Substitutions in an antibody Fv modelled against a sigma-24 factor

The target was the ECF subfamily RNA polymerase sigma-24 factor from Hyphomonas oceanitis.

Target sequence: MTSDQTPSDRRKRVIEAALIESHQDMFRFLKRKLRNESDAKDVLQEFYVKALSRFADLKDEDRLRGWLSQILRSTIADHFRARARTSKALGTYAAEAALLFDDEEIDFVICACLYKMLPTLNPDYADLIWRADLIGVDRSVIADELGLTENALRVKLHRARRAMRKRLEQTCLTCIEHGFFQCACPGADEMRKRVQSAGLPETSRRSASV

Starting Fv, numbered sequentially along each chain: VH: DVQLQESGPSLVKPSQTLSLTCSVTGDSIRSFAWSWIRKFPGNRLEYMGYVTLFGITNYNPSLKSRISITRDTSKNQYYLDLNSVTTEDTATYYCANGSLIYWGQGTLVTVSA VL: DIVLTQSPATLSVTPGNSVSLSCRASQSIDDELHWYQQKSHESPRLLIKYGDKLDSGIPSRFRGRGRGTRFRLSINSVETEDFGMYFCQQSEEPFYTFGGGTKLEIK

Predicted structure:
Amino acid sequence: MTSDQTPSDRRKRVIEAALIESHQDMFRFLKRKLRNESDAKDVLQEFYVKALSRFADLKDEDRLRGWLSQILRSTIADHFRARARTSKALGTYAAEAALLFDDEEIDFVICACLYKMLPTLNPDYADLIWRADLIGVDRSVIADELGLTENALRVKLHRARRAMRKRLEQTCLTCIEHGFFQCACPGADEMRKRVQSAGLPETSRRSASV
Amino acid sequence: DVQLQESGPSLVKPSQTLSLTCSVTGDSIRSFAWSWIRKFPGNRLEYMGYVTLFGITNYNPSLKSRISITRDTSKNQYYLDLNSVTTEDTATYYCANGSLIYWGQGTLVTVSA
Amino acid sequence: DIVLTQSPATLSVTPGNSVSLSCRASQSIDDELHWYQQKSHESPRLLIKYGDKLDSGIPSRFRGRGRGTRFRLSINSVETEDFGMYFCQQSEEPFYTFGGGTKLEIK
């Protein structure tokens, strides 16, 4: 009967619950594979910052699923390279450990996390992300099915991806200990600053070479 | 051109289930996400929920325990079931596509004893 | 939940004059705001999408403006066919919400 009584509060909680679940699935995957909670948190935070900062580099013809999988893969690799620099005995092992992550496992966890985020989007955007970014249906087939020109489809997909980026940003600001948008924690201020810096687009954005 | 038509009872008694059908012509229901909206006396519109091509349903939380949206692709139809209705559910019910560009004509459902 | 507040609730106008209707969102919705017309015994008809984009087949006397939290619909030289209800609708969040409507009526 307290803070959760308004219709607006109920709808916000539904969206937040989906984003928290997606974040927790990613965190549990990384914790299991890295066998270290602190490392899993660091990799996950770096992954989100990279995804947000590079989002403008996502090309129309790319698939968001594969694009995010590559960022996660490179983030894991960077993590092991950094560990190798602090321990001589781990140098060769760290490179091999990064290769031991199964590409299919990375793809699966990214797909599952994106799928759980779809209900937080409006129906048209959820449908379009599913077709274009998770399944990978050809753009011309999608345009024909929706009764759109290819240019109109391109514009609509751009809007759908912008909505998904907003969800990634919100997910990035979750706190494992205190829930969504909890923000007195020491690391929360630093993460908010990194996200703000990563999310500031300029008209002369970096090229799509990522 | 896509056309939508609602059908179902115009009068439902309290505590019963309101069941409506949306028949789609001019395109396959596999081609869009599909929505139900209702308009109360006094002109307030409420978005009730949607179903997607990939089978995800998403319901307005104020209705979540009572609402079900399903589809039958072989008949090119989708359906609304609203359980345990009260007089507050009296409204004109519309089917529409996900972007709310194509609307049915609407069907008035009165809930009364 | 994103609350859309429309004003005025009723607008009386003589045909030939111009009018402006307002819709305010409780939080920023970027350009995810759409305008509908609904006449008696008809279904809603999309007029303006994404704040300022005229839908196909809609007369150019209709004009939308706005971004963020404040949006306006203008009708230049109102015609008798324009009388009816006008609603704004947001698509920023998955459970679309509608404004309370503005009734445009003959003065």
């Amino acid at each position: 009967m307290t803070s959760d009584q308004t219709p607006s509060d109920r709808r916000k909680r539904v969206i937040e619950a989906a984003l928290i679940e997606s974040h927790q699935d990613m965190f549990r995957f990384l914790k299991r594979k890295l066998r270290n909670e602190s490392d899993a948190k660091d990799v996950l935070q770096e992954f989100y910052v990279k995804a947000l900062s590079r989002f403008a580099d996502l090309k129309d013809e790319d698939r968001l699923r594969g694009w995010l999988s590559q960022i996660l893969r490179s983030t894991i690799a960077d993590h092991f390279r950094a560990r190798a620099r602090t321990s001589k005995a781990l140098g060769t092992y760290a490179a091999e450990a990064a290769l031991l992550f199964d590409d299919e496992e990375i793809d699966f966890v990214i797909c599952a996390c994106l799928y759980k985020m779809l209900p937080t989007l409006n129906p048209d955007y959820a449908d379009l992300i599913w077709r274009a970014d998770l399944i990978g249906v050809d753009r011309s087939v999608i345009a024909d099915e929706l009764g759109l020109t290819e240019n109109a489809l391109r514009v609509k997909l751009h809007r759908a991806r912008r909505a998904m980026r907003k969800r990634l940003e919100q997910t990035c600001l979750t706190c494992i200990e205190h829930g969504f948008f909890q923000c007195a924690c020491p690391g929360a201020d630093e993460m908010r600053k990194r996200v703000q810096s990563a999310g500031l687009p300029e008209t002369s954005r970096r090229s799509a070479s990522v | 051109d896509v056309q939508l038509q609602e059908s179902g009872p115009s009068l439902v008694k309290p505590s019963q289930t309101l069941s409506l059908t949306c028949s789609v012509t001019g395109d396959s229901i596999r081609s869009f996400a599909w929505s139900w909206i209702r308009k109360f006396p006094g002109n307030r519109l409420e978005y009730m929920g949607y179903v997607t091509l990939f089978g995800i349903t998403n319901y307005n939380p104020s209705l979540k325990s009572r609402i079900s949206i399903t589809r039958d692709t072989s008949k090119n139809q989708y359906y609304l079931d609203l359980n345990s209705v009260t007089t507050e559910d009296t409204a004109t019910y519309y089917c529409a596509n996900g972007s709310l560009i194509y609307w049915g004509q609407g069907t008035l459902v009165t809930v009364s004893a | 939940d994103i609350v859309l507040t429309q004003s005025p609730a009723t607008l009386s106008v003589t045909p030939g004059n111009s009018v402006s209707l307002s819709c305010r969102a409780s939080q920023s919705i970027d350009d995810e705001l759409h305008w509908y017309q609904q006449k008696s015994h008809e279904s809603p008809r999309l007029l303006i999408k994404y704040g300022d984009k005229l839908d196909s087949g809609i007369p150019s006397r209709f004009r939308g403006r706005g971004r963020g939290t404040r949006f306006r619909l203008s009708i230049n030289s109102v015609e008798t066919e324009d009388f009816g209800m006008y609603f704004c609708q947001q698509s920023e969040e998955p459970f679309y919400t509608f404004g309370g409507g503005t009734k445009l009526e003959i003065k």

All structures and outcomes here are computed predictions, untested by experiment.

The first design made the light-chain substitution D31L. Judged against the starting Fv, its predicted hold on the target was far looser, and it was dropped. The aspartate had formed salt bridges with target R159 and R162. Leucine is similar in size but uncharged, and the variant could not be placed reliably, suggesting that these arginines needed an acidic partner.

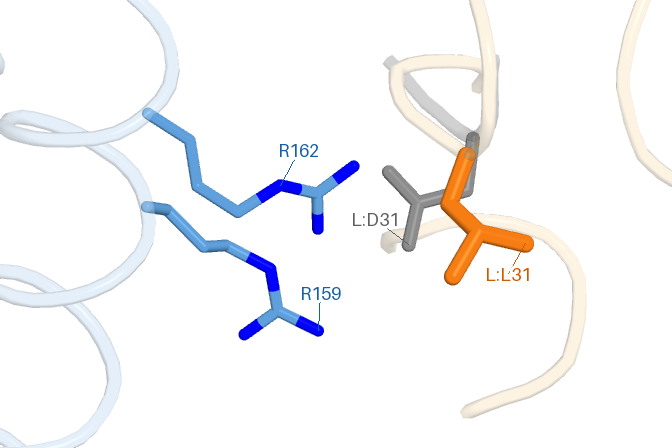
Light-chain D31L beside target R159 and R162, with the old side chain gray, the new one orange and target residues blue. Only one of the repeated predictions is pictured each time, with dashes for its possible hydrogen bonds; the text goes by what most predictions agree on, which may be fewer bonds.

When heavy-chain A33P and light-chain P94A were modelled together, the stability of the complex was essentially unchanged, and neither was kept. Heavy-chain P33 retained the alanine's contact with target P123 and added D127. Light-chain A94 stayed against target T120 and L121 but lost I15. The two effects may have cancelled, or both may have been small.

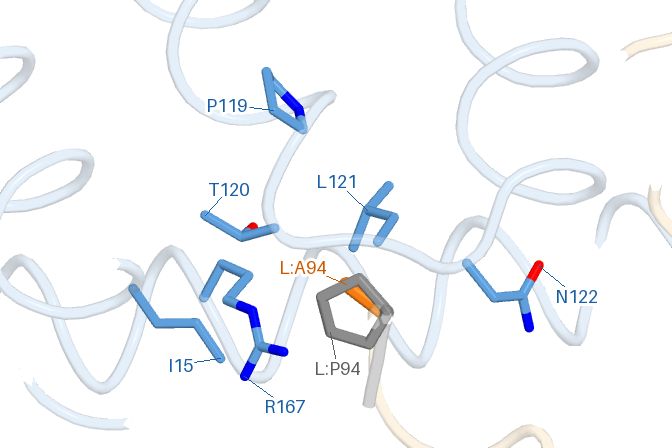
Light-chain P94A with target I15, T120 and L121.

With light-chain Y96S, the predicted interface was much worse than that of the running best, still the starting Fv. The tyrosine, in CDR-L3, had rested against target N122 and P123. Serine kept a hydroxyl but gave up the ring, and no dependable binding mode emerged. The broad aromatic surface was probably what mattered.

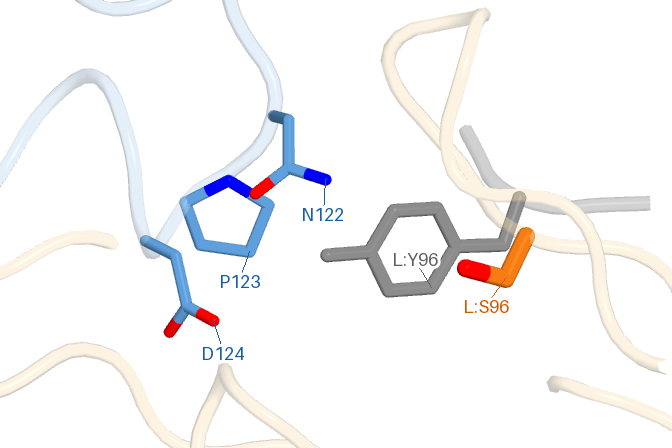
Light-chain Y96S with target N122, P123 and D124.

Heavy-chain Y50L had a far looser predicted hold than the running best and was discarded. This CDR-H2 tyrosine had lain against target P123 and hydrogen-bonded to the backbone of L121. Leucine's branched side chain has no polar group for that backbone, though the modelled complex was too uncertain to show the cause.

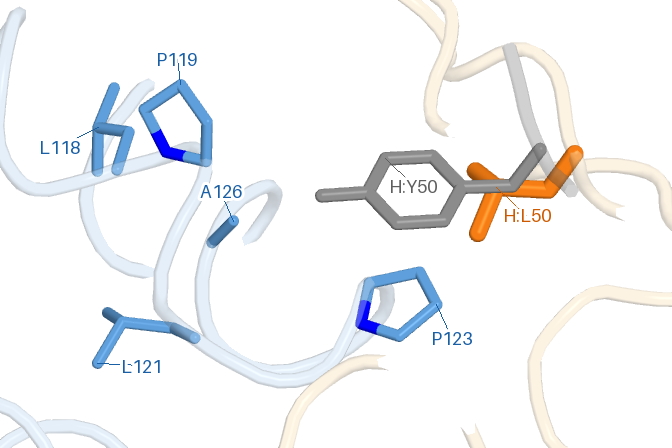
Heavy-chain Y50L with target P119, L121 and P123.

When heavy-chain Y50W was modelled, the complex was destabilized, and the tyrosine stayed. Tryptophan still covered target P123 but made no hydrogen bond to L121. Elsewhere, light-chain R67 came near the like-charged target R205. A larger ring apparently offered nothing to offset these changes.

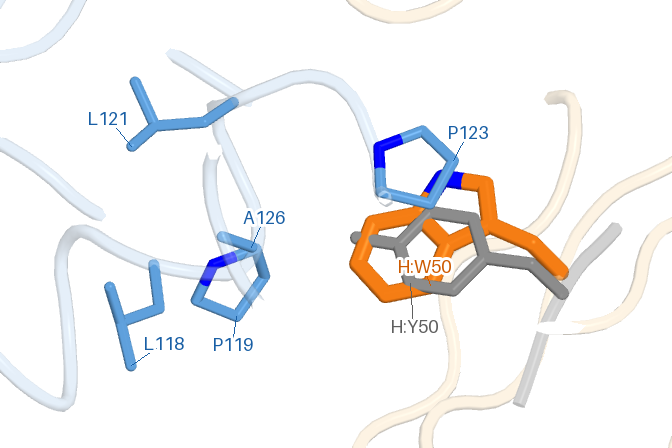
Heavy-chain Y50W with target P119, L121 and P123.

For heavy-chain F32K with light-chain E93N, the predicted interface was better, and this design became the running best. The lysine preserved the phenylalanine's contact with target L146 and added a hydrogen bond to the backbone of E145, as a hydrocarbon stem with a polar tip can. The asparagine replaced a salt bridge to target R167 with a hydrogen bond, and heavy-chain L53 gained contact with target D127. Neither substitution was tried alone, so the gain belonged to the pair.

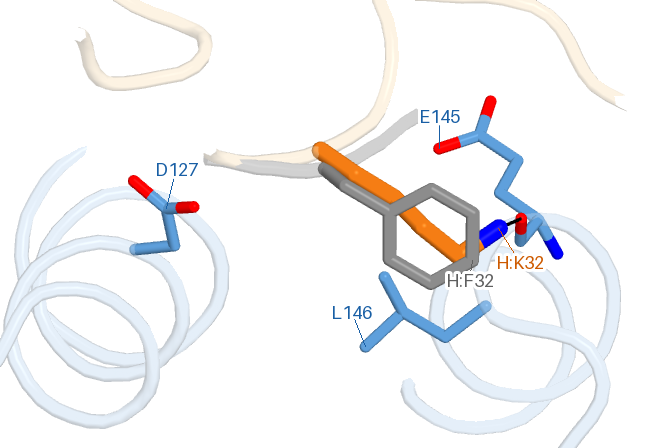
Heavy-chain F32K with target D127, E145 and L146.

Judged against this running best, heavy-chain Y50D was predicted to hold more loosely and was not retained. Aspartate only grazed target P123 and lost the bond to L121. Nearby, heavy-chain L53, I56 and N58 lost contacts with target R131, Y115 and P119, respectively. A carboxylate may have been costly to shield from water beside proline and backbone.

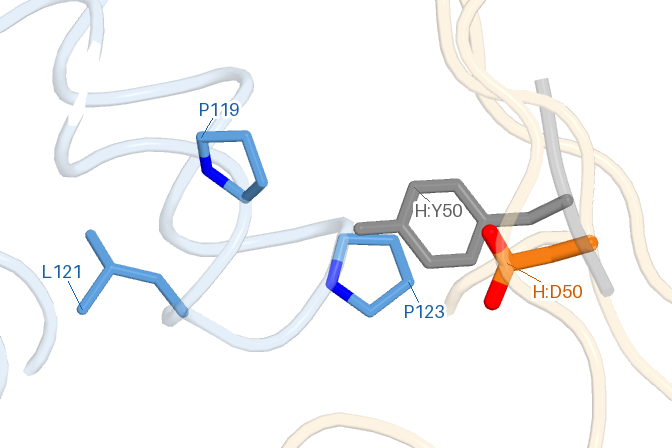
Heavy-chain Y50D with target P119, L121 and P123.

When heavy-chain F54R and light-chain Y50D were modelled together, the complex was severely destabilized, and both were dropped. The phenylalanine had sat against target L118, A126 and W130, and the tyrosine against target R159. No credible arrangement was found for the variant. Placing a charge on that nonpolar patch was a plausible cause, but losing the light-chain ring could also have contributed.

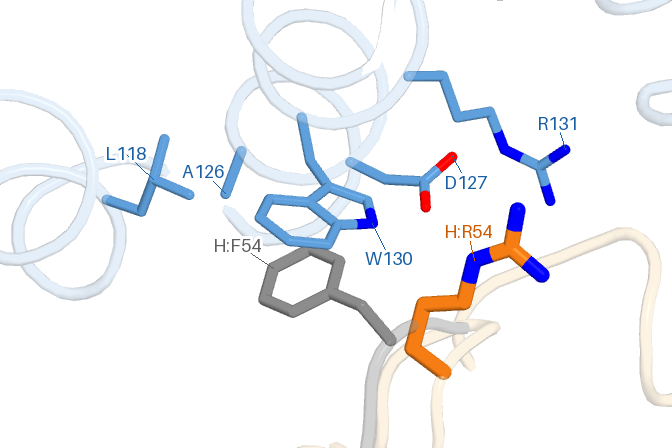
Heavy-chain F54R with target L118, A126 and W130.

With heavy-chain Y50S, the predicted interface improved on the running best, and the substitution was carried forward. Serine scarcely reached target P123 and lacked the tyrosine's bond to L121. Hydrogen bonds to target P119, S8 and R167 also disappeared, while light-chain F95 gained contact with target I15. These contacts did not explain the improvement. A small, neutral, polar residue may have let the surfaces settle in a way that leucine, tryptophan and aspartate did not.

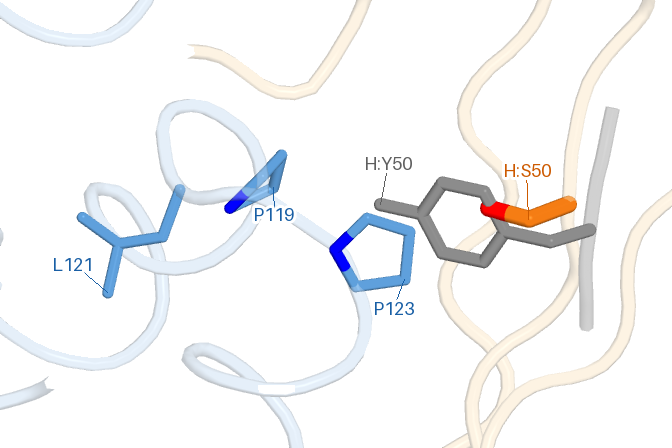
Heavy-chain Y50S with target P119, L121 and P123.

The predicted hold of heavy-chain S31H was neither firmer nor looser than that of the running best, so serine remained. This CDR-H1 residue had hydrogen-bonded to target R131 through its backbone. Histidine instead lay against R131 and E145, and light-chain P94 picked up target I15, in what seemed an even exchange.

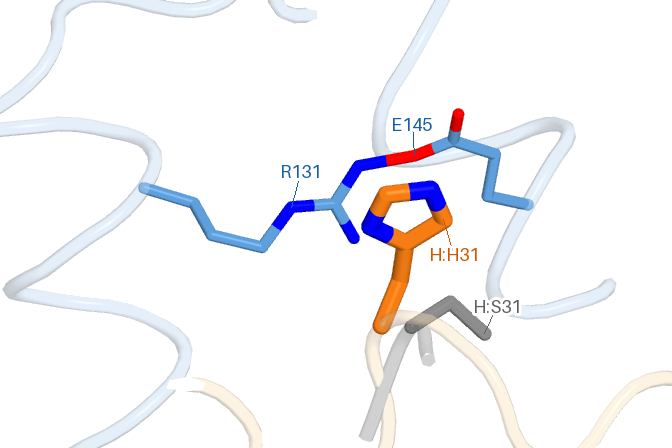
Heavy-chain S31H with target R131 and E145.

When light-chain P94A was modelled alone, the complex was stabilized, and this design became the running best. Proline had touched target T120 and L121. Alanine lost L121 but formed a backbone-to-backbone hydrogen bond with T120, plausibly because it has the amide hydrogen that proline lacks. Heavy-chain P61 also reached target V14, and light-chain D1 gained contacts with target D9 and R11. The earlier, neutral pairing with heavy-chain A33P had shown no such bond at position 94, so the benefit appeared to depend on the surrounding sequence.

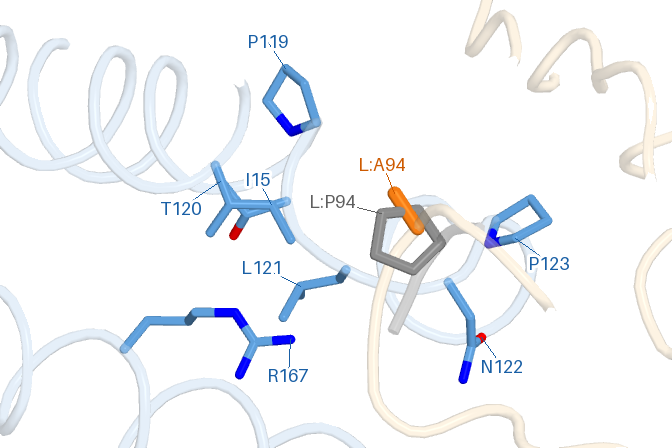
Light-chain P94A with target T120, L121 and P123.

For light-chain F95W, the predicted interface was worse than that of the running best, and phenylalanine was kept. Both rings touched the helical target residues R11, V14 and I15. However, light-chain D1 lost its recently gained contacts, and heavy-chain F54 lost target Y115. The extra bulk probably nudged the partners out of position without reaching any new residue.

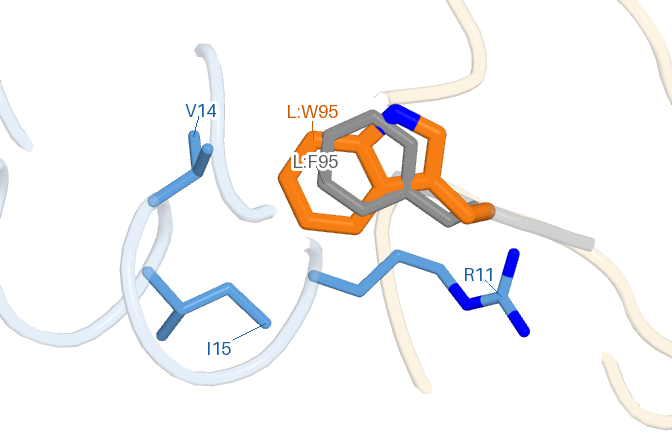
Light-chain F95W with target R11, V14 and I15.

Heavy-chain F54Y with heavy-chain S99G had about the same predicted hold as the running best and was not adopted. Tyrosine stayed against target Y115, L118, A126 and W130, lost D127, and added a hydrogen bond from its backbone to Y115. Glycine, in CDR-H3, kept the backbone bond to target D124 but lost the one from the serine side chain. The patch seemed to accept either ring, although opposing effects could not be excluded.

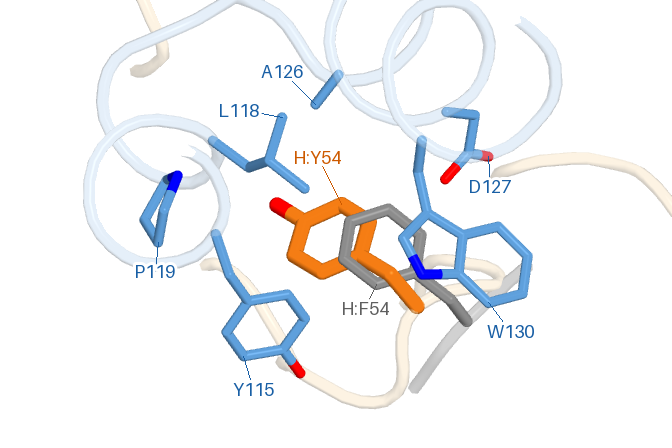
Heavy-chain F54Y with target Y115, L118, A126, D127 and W130.

When heavy-chain F54N and light-chain S91Y were modelled together, the complex was destabilized, and neither was retained. Asparagine gave up nearly all the phenylalanine's contacts, merely brushing target W130. Heavy-chain A33 and L53 also lost their backbone bonds to target D127, and I56 lost target P119. The light-chain tyrosine kept the serine's backbone bond to target N122 and added packing against N122 and Y125. The uncovered nonpolar patch was the likelier cause, though this was not isolated.

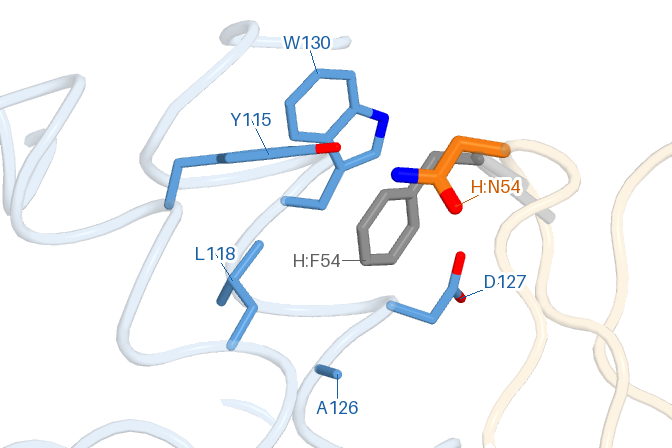
Heavy-chain F54N with target Y115, L118, A126, D127 and W130.

With light-chain N93F, the predicted interface was worse than that of the running best, and asparagine stayed. By then the asparagine lay against target I15. Phenylalanine touched both I15 and R167, and light-chain A94 regained target L121, but light-chain D1 lost contacts with target D9 and R11. As with F95W, added bulk in CDR-L3 seemed to unsettle the neighbouring light-chain N-terminus.

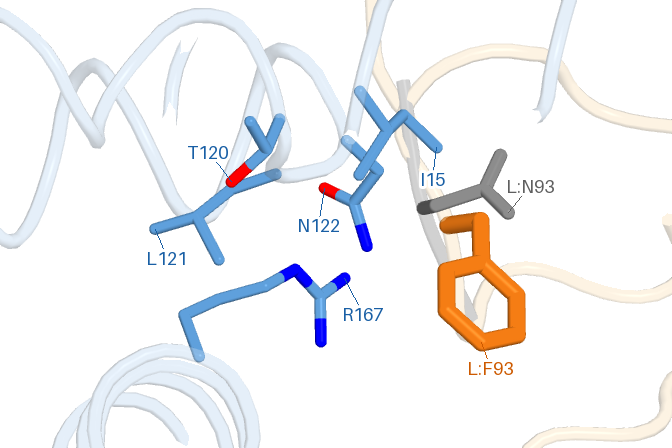
Light-chain N93F with target I15, T120 and R167.

The best design overall carried heavy-chain F32K and Y50S and light-chain E93N and P94A. Its interface was modelled with confidence and predicted to be far better than that of the starting Fv.

Final sequence: VH: DVQLQESGPSLVKPSQTLSLTCSVTGDSIRSKAWSWIRKFPGNRLEYMGSVTLFGITNYNPSLKSRISITRDTSKNQYYLDLNSVTTEDTATYYCANGSLIYWGQGTLVTVSA VL: DIVLTQSPATLSVTPGNSVSLSCRASQSIDDELHWYQQKSHESPRLLIKYGDKLDSGIPSRFRGRGRGTRFRLSINSVETEDFGMYFCQQSENAFYTFGGGTKLEIK

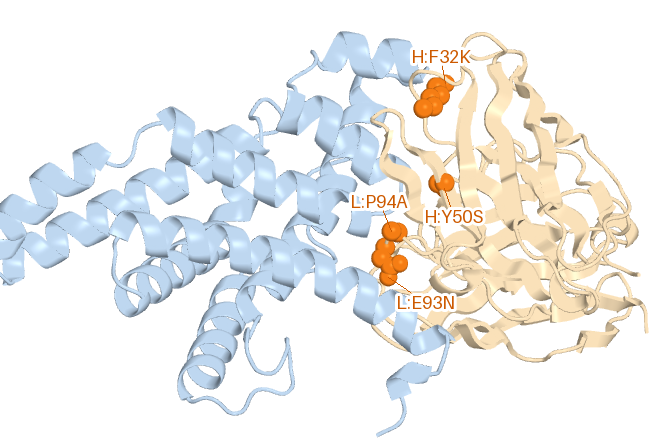
The final complex, with the target pale blue, the binder pale orange and the side chains that differ from the start as orange spheres.

Against this target, the predictions favored acidic residues facing the basic helical surface, above all light-chain D31 at target R159 and R162. Light-chain E32 at target R162 and E92 at target K166 and R167 followed the same pattern but were never varied. Aromatic side chains were favored at light-chain 96, over target N122 and P123, and probably at heavy-chain 54, on the patch around target L118, A126 and W130. Light-chain 95 did better with phenylalanine than tryptophan against target R11, V14 and I15.

Beside the target's T120 to P123 stretch, the predictions favored small residues: serine at heavy-chain 50, and alanine at light-chain 94, whose backbone could pair with T120. Heavy-chain K32, by target E145 and L146, and light-chain N93 were favored as a pair. The changes to avoid were removing the charge at light-chain 31 or the ring at light-chain 96, placing leucine, tryptophan or aspartate at heavy-chain 50, enlarging light-chain 93 or 95, and, less certainly, replacing the ring at heavy-chain 54 with a polar or charged group.